# Designing a minibinder against a Gordonia DUF4440 protein

The starting design is a 72-residue helical minibinder that rests mainly on its third helix. Its target is a DUF4440 domain-containing protein from unclassified Gordonia, possibly a single domain of the full protein.

Target sequence: MLTELARREPLFHQPLTRADFLRQTADDFSETGASGQVYDREFVWSVLAERFASGEPDETGPATDLQVRELAVDTYLVTYALTQGVRRTRRATVWQRRGADWVALYHQGTVVA

Starting binder: MRRLSEEEARRVRRLLREFLREARGYLNSGEISEEEYEEAVEILREIYREIMGSDEEASFDFIVREVEYEAD

The predicted pose of the binder on its target:
Amino acid sequence: MLTELARREPLFHQPLTRADFLRQTADDFSETGASGQVYDREFVWSVLAERFASGEPDETGPATDLQVRELAVDTYLVTYALTQGVRRTRRATVWQRRGADWVALYHQGTVVA
Amino acid sequence: MRRLSEEEARRVRRLLREFLREARGYLNSGEISEEEYEEAVEILREIYREIMGSDEEASFDFIVREVEYEAD
Repeated sequence: MLTELARREPLFHQPLTRADFLRQTADDFSETGASGQVYDREFVWSVLAERFASGEPDETGPATDLQVRELAVDTYLVTYALTQGVRRTRRATVWQRRGADWVALYHQGTVVA
Repeated sequence: MRRLSEEEARRVRRLLREFLREARGYLNSGEISEEEYEEAVEILREIYREIMGSDEEASFDFIVREVEYEAD
């Protein structure tokens, strides 16, 4: 449980195919960035596809202080700290187990003061 | 003037990303204000339009949002 979800964070920073992305996200998946901007599933994939095709390095550090809390049957909240260059944030991802798959429902970042 | 090749266009877009990443980094570190960041973006938009043509406004907008998402 914890190990399976820990492998999936930081969210989308390891390359994945479109098929894998669609399998790992809900139809209405969205992210709210540390800036307060909201990104829908379609936009997120378009950025990921460009990033993976480019092969450019990513300044995202590892997920640290990772915690998993069960919210309901098959529904989990994952929280962790993340550093991207000079910016430090806390992240939250809601995951749902659907059979053998893990599906992200929502992700949010918040700047650490 | 003459339209860029695909390879030249890709290079211009790569340079745009580099400049936008720098500007975003300054915003996130507090070295520049949101207003100063927006001014930098508008300068880059004008330059990009001159190099790529006015029919590339959508690609500029996407790259700006891409860089912002990456930093977000």

On the binder's third helix, F62, R65, E66 and Y69 face a target helix carrying F43 and V47. The binder's last residue, D72, sits by the target's loop at A34 and S35, while R17 and R21 in its first helix pair with the target's E50 and E56.

All structures and binding effects here are model predictions, and experiments might show something different. Each step alters the baseline, the best design so far, which at first is the starting design.

## Step 1

Problem: What does Y69->T do in the binder's third helix?

Solution: The variant is a far poorer predicted binder and is dropped. Tyrosine hydrogen-bonds to the target's E31 and lies against Y39, F43, V44 and V47. With threonine, the binder cannot be placed reliably, probably because so short a side chain leaves this largely nonpolar patch uncovered.

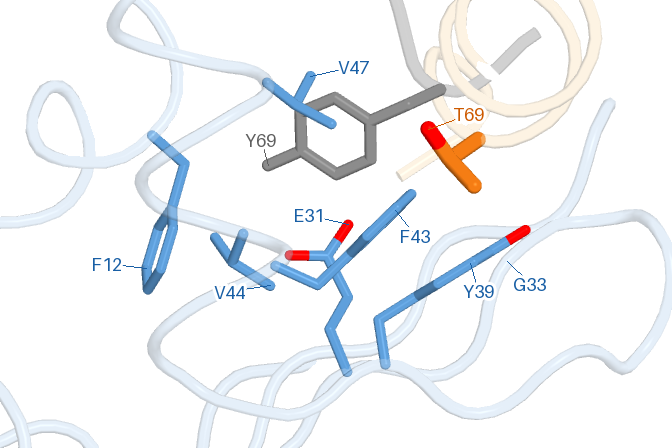
Y69->T, with the old side chain in gray, the new in orange and target residues, including E31, Y39 and F43, in blue. Here and below, any dashes link polar atoms that lie close in one sampled model; the discussion ignores those that don't recur across predictions.

## Step 2

Problem: How does E66->M/E68->R/E70->L, replacing three glutamates in the third helix, compare?

Solution: It ranks far higher and becomes the baseline. M66 keeps the contact with the target's V47 and extends to E50 and R51. L70 trades a backbone hydrogen bond to Q84 for contact with V47, and R68 leans on Q37 where glutamate formed a hydrogen bond. Nearby, the binder's D72 loses a backbone bond with A34 and swaps its salt bridge with R87 for a backbone bond.

Covering V47 with nonpolar chains and removing negative charge near E50 plausibly help, though no single substitution can take the credit.

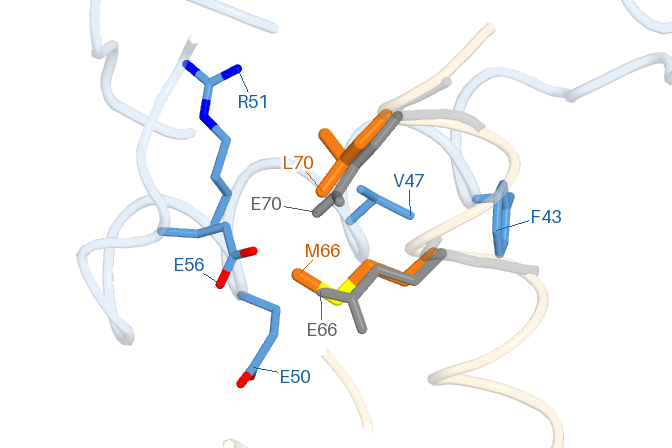
E66->M and E70->L beside the target's V47, E50 and R51.

## Step 3

Problem: What follows from Y69->M on the new baseline?

Solution: It ranks about level, so tyrosine stays. Methionine gives up the target's E31 but still covers Y39, F43, V44 and V47, adding a backbone hydrogen bond to Y39. This suggests that a well-fitting hydrophobic chain matters more here than the bond to E31.

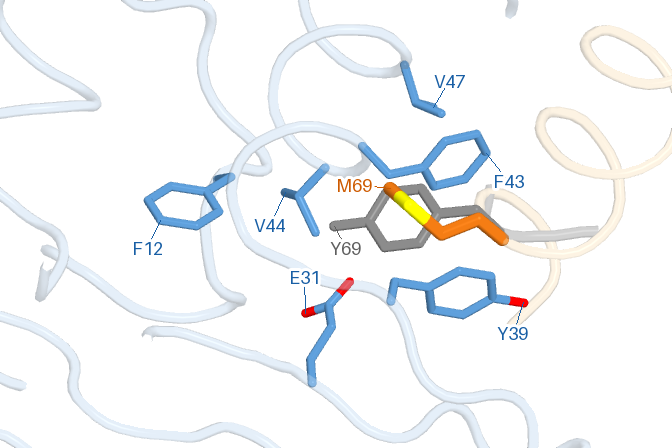
Y69->M among the target's Y39, F43, V44 and V47.

## Step 4

Problem: How does the binder fare with Y69->I/A71->Y/D72->T at its C-terminal end?

Solution: Much weaker binding is expected, and the baseline stands. No dependable binding position emerges. Branched isoleucine may not reach as far as tyrosine or methionine, and threonine lacks the carboxylate D72 presents to the target's S35 and Y39. The bulk added at 71 could also contribute.

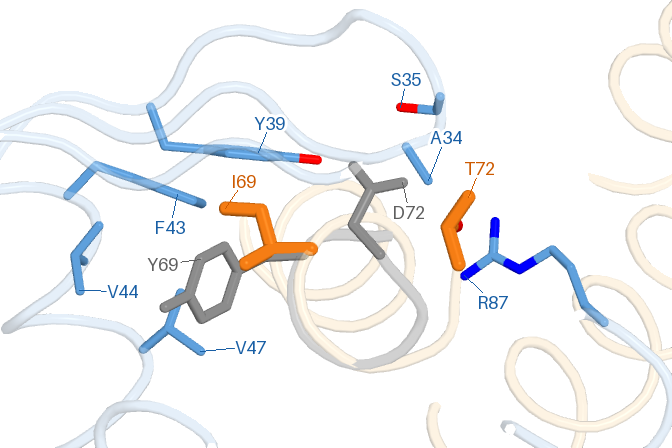
D72->T and Y69->I near the target's S35, Y39 and F43, with the variant laid onto the earlier design's pose.

## Step 5

Problem: What is the effect of F62->P/R65->K/Y69->S along the third helix?

Solution: The combination ranks far lower and is set aside. All three original residues touch the target's F43, and without them the binder's placement is uncertain. Lysine is a mild change, but two aromatic rings disappear and proline can distort a helix, so several causes are possible.

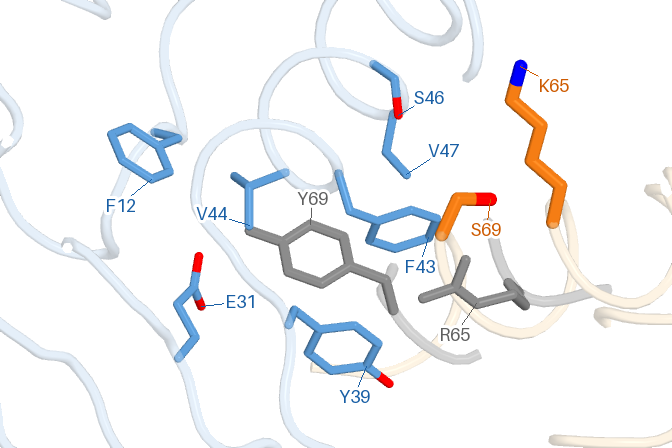
Y69->S and R65->K near the target's Y39 and F43, with the variant overlaid on the earlier design's pose.

## Step 6

Problem: What happens with R65->V/R68->T/Y69->R?

Solution: These substitutions are expected to hurt badly and are not kept. In the baseline, R65 touches the target's F43 and R68 touches Q37, but the variant has no trustworthy docked arrangement. Arginine at 69 would bring charge to a hydrophobic patch, while valine and threonine are weaker helix formers than the arginines they replace.

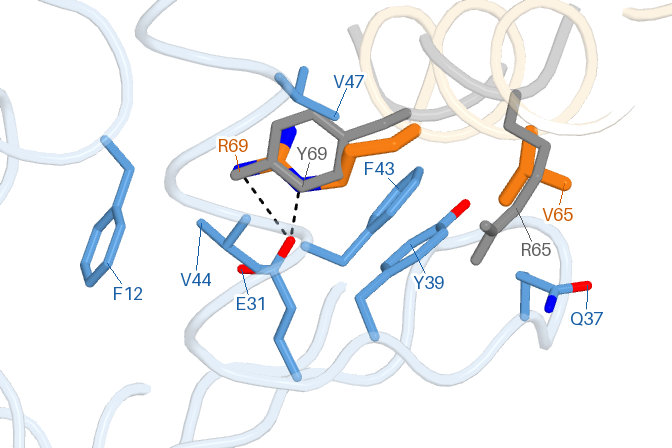
Y69->R and R65->V with the target's E31, Y39, F43 and V47.

## Step 7

Problem: Where does R24->T/R68->Q/A71->H rank, with changes in both the first and third helices?

Solution: Predicted binding is essentially unchanged, and the baseline stays. R24 only grazes the target's S35, and threonine makes no lasting contact. Q68 leaves Q37 and brushes Y39, while H71 keeps the backbone bond to R87 but loses the one to Q84. The binder's D72 regains its backbone bond with A34 and its salt bridge with R87, losing its backbone bond to R87. These three positions seem tolerant, although opposing effects could cancel.

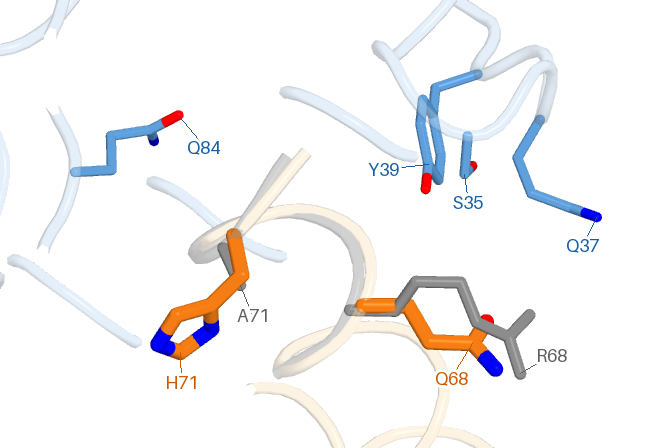
A71->H and R68->Q near the target's S35, Q37, Y39 and Q84.

## Step 8

Problem: What does F62->L, exchanging an aromatic side chain for an aliphatic one, do?

Solution: Leucine gives a poorer predicted binder, so phenylalanine remains. The ring spans the target's F43, S46, V47 and E50, whereas leucine just skims F43. The binder's M66 picks up contact with F43, and its R17 loses a salt bridge with E56. A broad, flat ring appears to suit this helix surface better.

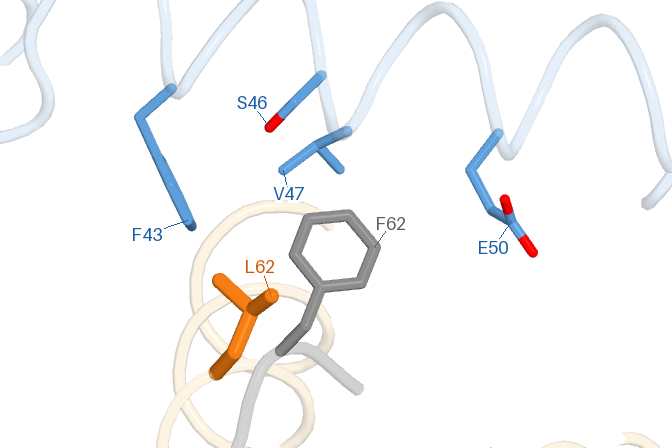
F62->L opposite the target's F43, S46, V47 and E50.

## Step 9

Problem: How does D72->Y affect the binder at its last residue?

Solution: It ranks far lower and is discarded. Aspartate hydrogen-bonds to the backbone of the target's A34 and S35 and to the side chains of S35 and Y39, while its own backbone bonds to R87 and R91. Tyrosine merely rests against A34, and the binder's N28 also loses touch with R87. The site seems to need a compact hydrogen-bond acceptor.

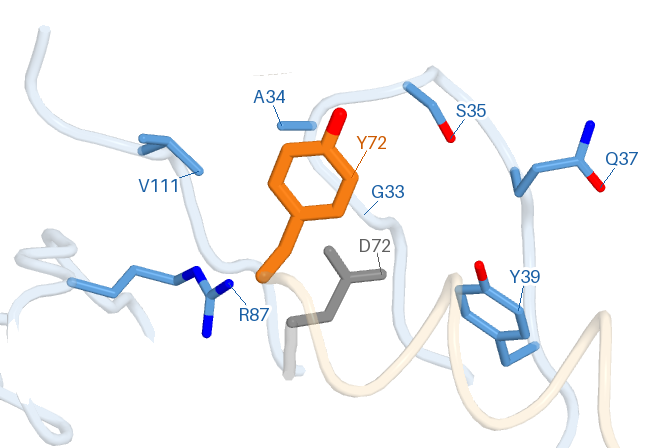
D72->Y by the target's A34, S35, Y39 and R87.

## Step 10

Problem: What comes of Y69->Q?

Solution: The design is expected to be a much weaker binder and is not adopted. Tyrosine's contacts give way to an unresolved binding position. Glutamine is about as long as the methionine of step 3, so its polar amide is the likely mismatch with the target's F43, V44 and V47.

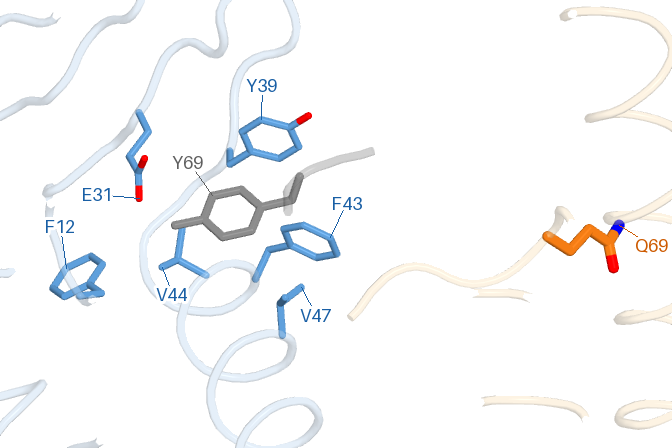
Y69->Q near the target's F43, V44 and V47, with the variant superposed on the earlier design's pose.

## Step 11

Problem: How does R21->W in the first helix fare?

Solution: The substitution is expected to hurt, so arginine stays. R21 forms a salt bridge with the target's E56, whereas tryptophan lies against E59 and hydrogen-bonds to it. The binder's D72 also loses its backbone bond to R87. A positive charge probably serves this acidic loop better than a neutral ring.

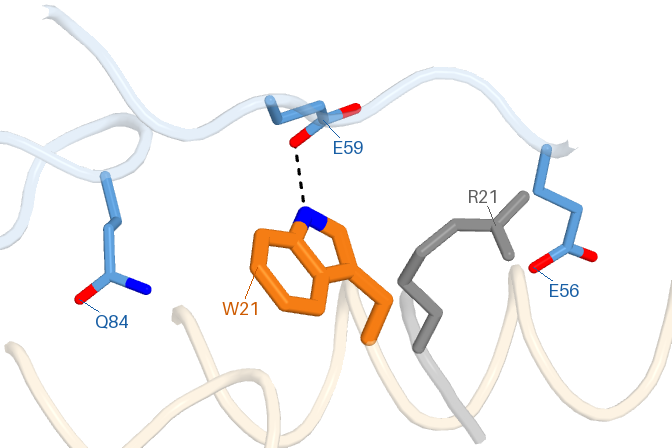
R21->W near the target's E56, E59 and Q84.

## Step 12

Problem: What results from M66->I, one hydrophobic residue for another?

Solution: Isoleucine ranks far below methionine and is dropped. It still meets the target's V47 and E50 but no longer reaches R51. The binder also loses the salt bridge from R21 to E56, the contact between F62 and V47, and the backbone bond from D72 to R87. Branching close to the backbone may shift how the binder sits, where slender methionine can bend to fit.

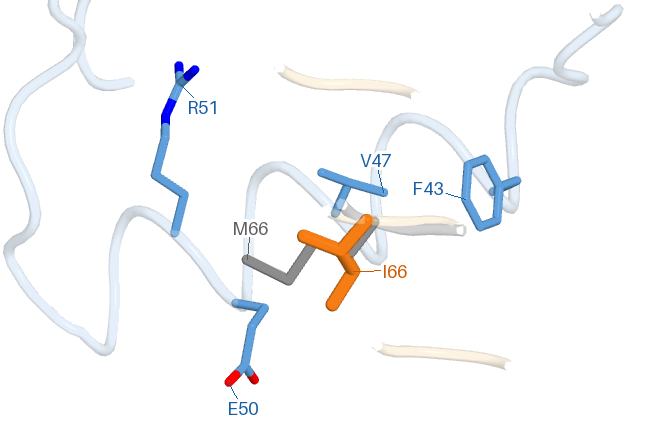
M66->I facing the target's V47, E50 and R51.

## Step 13

Problem: What does M66->D do at the same position?

Solution: This is a far poorer predicted binder, and methionine remains. The variant cannot be positioned on the target with any certainty. Aspartate is probably too short to cover the target's V47 and reach R51 as methionine does, and its charge may repel E50.

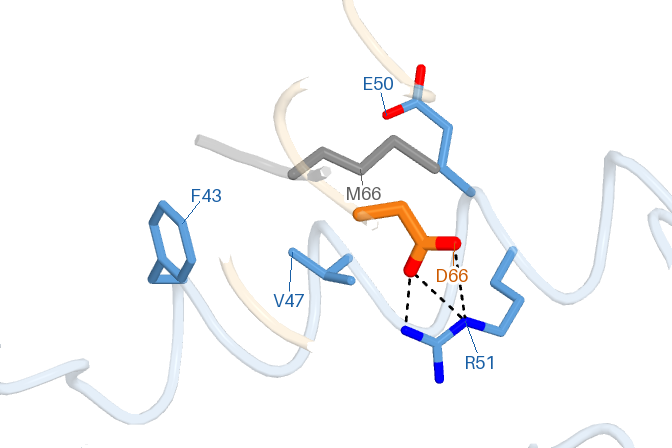
M66->D with the target's F43, V47, E50 and R51.

## Step 14

Problem: How does R65->S/L70->I/D72->E compare with the baseline?

Solution: It ranks much lower and is not carried forward. S65 still touches the target's F43, and I70 keeps V47 while adding contact with R51 and a backbone bond to R87. E72 preserves the bonds to A34, S35 and Y39 but loses the backbone bonds to R87 and R91. That loss may matter, though the contacts do not clearly explain so large a drop.

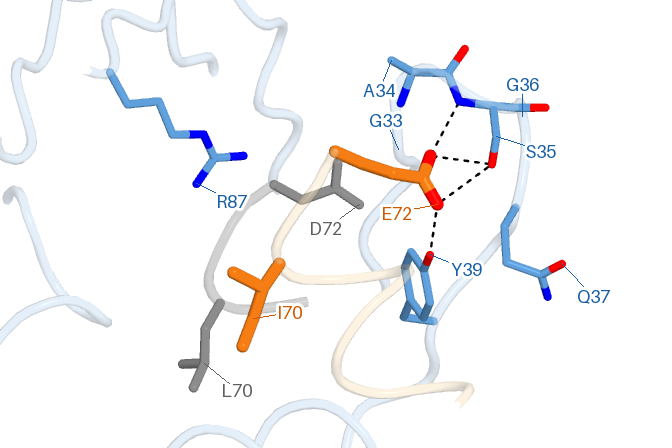
D72->E and L70->I near the target's A34, S35, Y39 and R87.

## Step 15

Problem: What is the outcome of N28->D/Y69->V/L70->K?

Solution: Far weaker binding is predicted, leaving the baseline in place. In the baseline, N28 touches the target's R87, and both Y69 and L70 cover V47. The variant has no credible placement. Short valine at 69 is a natural suspect after step 1, but the other substitutions may share the blame.

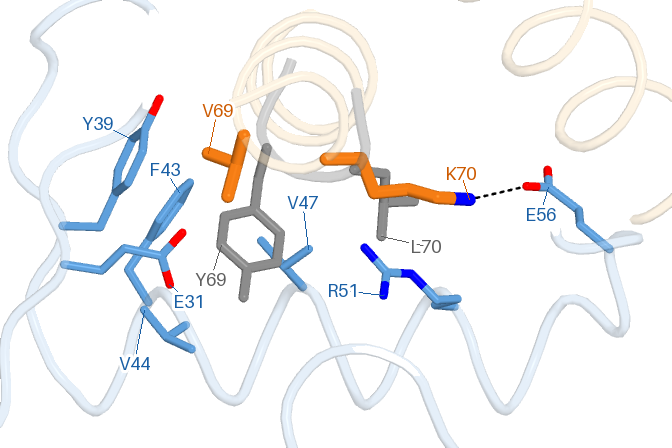
Y69->V and L70->K near the target's F43, V47 and R51.

## Step 16

Problem: What does a larger ring, Y69->W, bring?

Solution: Tryptophan is expected to hurt greatly, so tyrosine is retained. It keeps the hydrogen bond to the target's E31 and all of tyrosine's other contacts, and even reaches L48. The binder's D72 loses its backbone bond to R87, but that also happens in step 7 without a net cost. The contacts leave this result unexplained, though the ring may be too bulky.

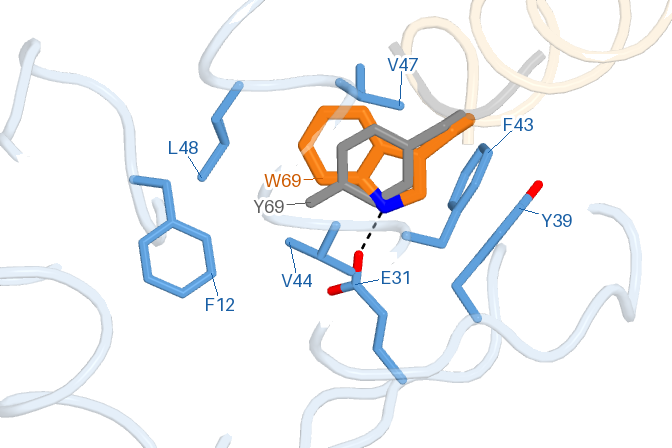
Y69->W among the target's E31, Y39, F43, V47 and L48.

## Step 17

Problem: How does E18->R/R68->Q/L70->E perform?

Solution: It is a poorer predicted binder and is passed over. Position 18 stays clear of the target with either residue, and Q68 keeps contact with the target's Q37 while adding a hydrogen bond to Y39. E70 leaves V47 and only brushes R87, and the binder's D72 loses bonds to A34 and R87. Because Q68 is tolerated in step 7, losing leucine is the likelier cause, though it is not isolated.

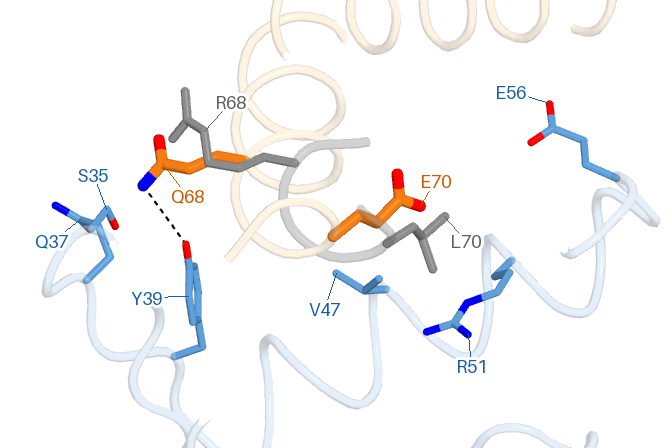
R68->Q and L70->E near the target's Q37, Y39 and V47.

## Step 18

Problem: What does A71->L do at the end of the third helix?

Solution: Leucine makes a better predicted binder, which becomes the baseline. L71 keeps the backbone bond to the target's R87 and loses the one to Q84, while the binder's D72 gains a salt bridge with R87. Leucine adds no side-chain contact, so it may help indirectly by positioning the terminus. The same bridge appears in step 7 without a net gain, so this explanation is incomplete.

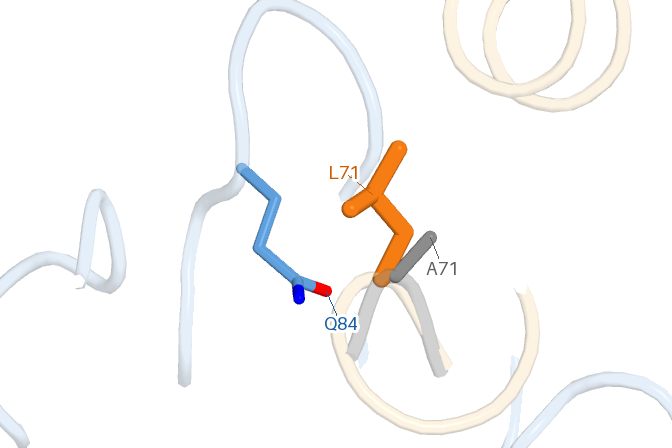
A71->L beside the target's Q84.

## Step 19

Problem: How does N28->L/F62->M/D72->E fare on this baseline?

Solution: The variant ranks far lower and is not kept. L28 still touches the target's R87, but M62 retains only F43 of phenylalanine's partners, and E72 keeps its hydrogen bonds while losing the salt bridge with R87. Elsewhere in the binder, M66 trades R51 for F43, R65 bonds to the backbone of V38, and R17 loses its bridge with E56. The changes at 62 and 72 echo steps 8 and 14, but their effects cannot be separated.

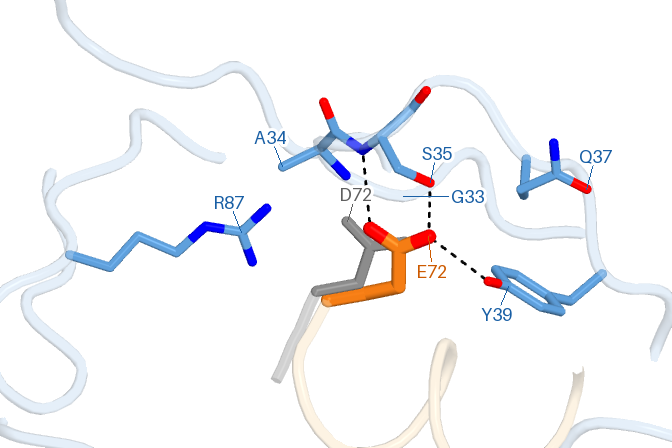
D72->E near the target's A34, S35, Y39 and R87.

## The final design

The best design is that of step 18, carrying E66->M/E68->R/E70->L/A71->L. It ranks far higher than the start, and its interface is predicted with confidence.

Final binder: MRRLSEEEARRVRRLLREFLREARGYLNSGEISEEEYEEAVEILREIYREIMGSDEEASFDFIVRMVRYLLD

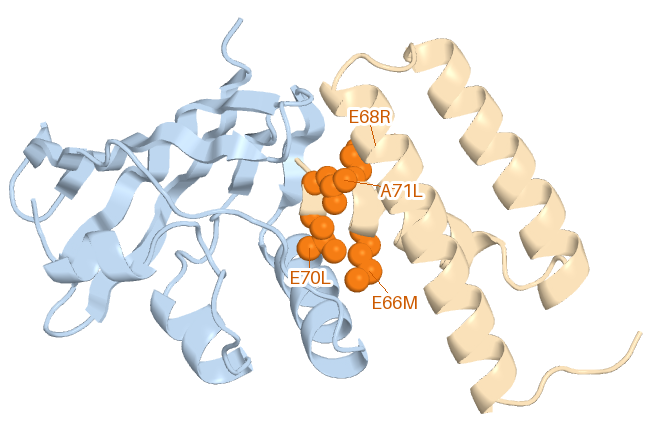
The final complex, with the target in pale blue, the binder in pale orange and side chains that differ from the start as orange spheres.

## What this target wants

The predictions favor a helix that covers the target's F43 and V47 with well-fitting hydrophobic side chains: a flat ring at binder position 62, flexible methionine at 66, tyrosine or methionine at 69 and, on less direct evidence, leucine at 70.

At the terminus, they favor aspartate at 72, bonded to the target's A34, S35, Y39, R87 and R91, with leucine before it at 71. Arginine at binder position 21 suits the target's acidic E56, and R17 makes similar salt bridges, though it is never varied. Binder positions 24 and 68 appear more forgiving.

The predictions disfavor short, strongly polar or oversized residues at 69, isoleucine or aspartate at 66, leucine at 62, tryptophan at 21 and tyrosine at 72. Glutamate at 72 is also suspect, though it appears only in combinations. Extra contacts alone do not make a better predicted binder, as tryptophan at 69 shows.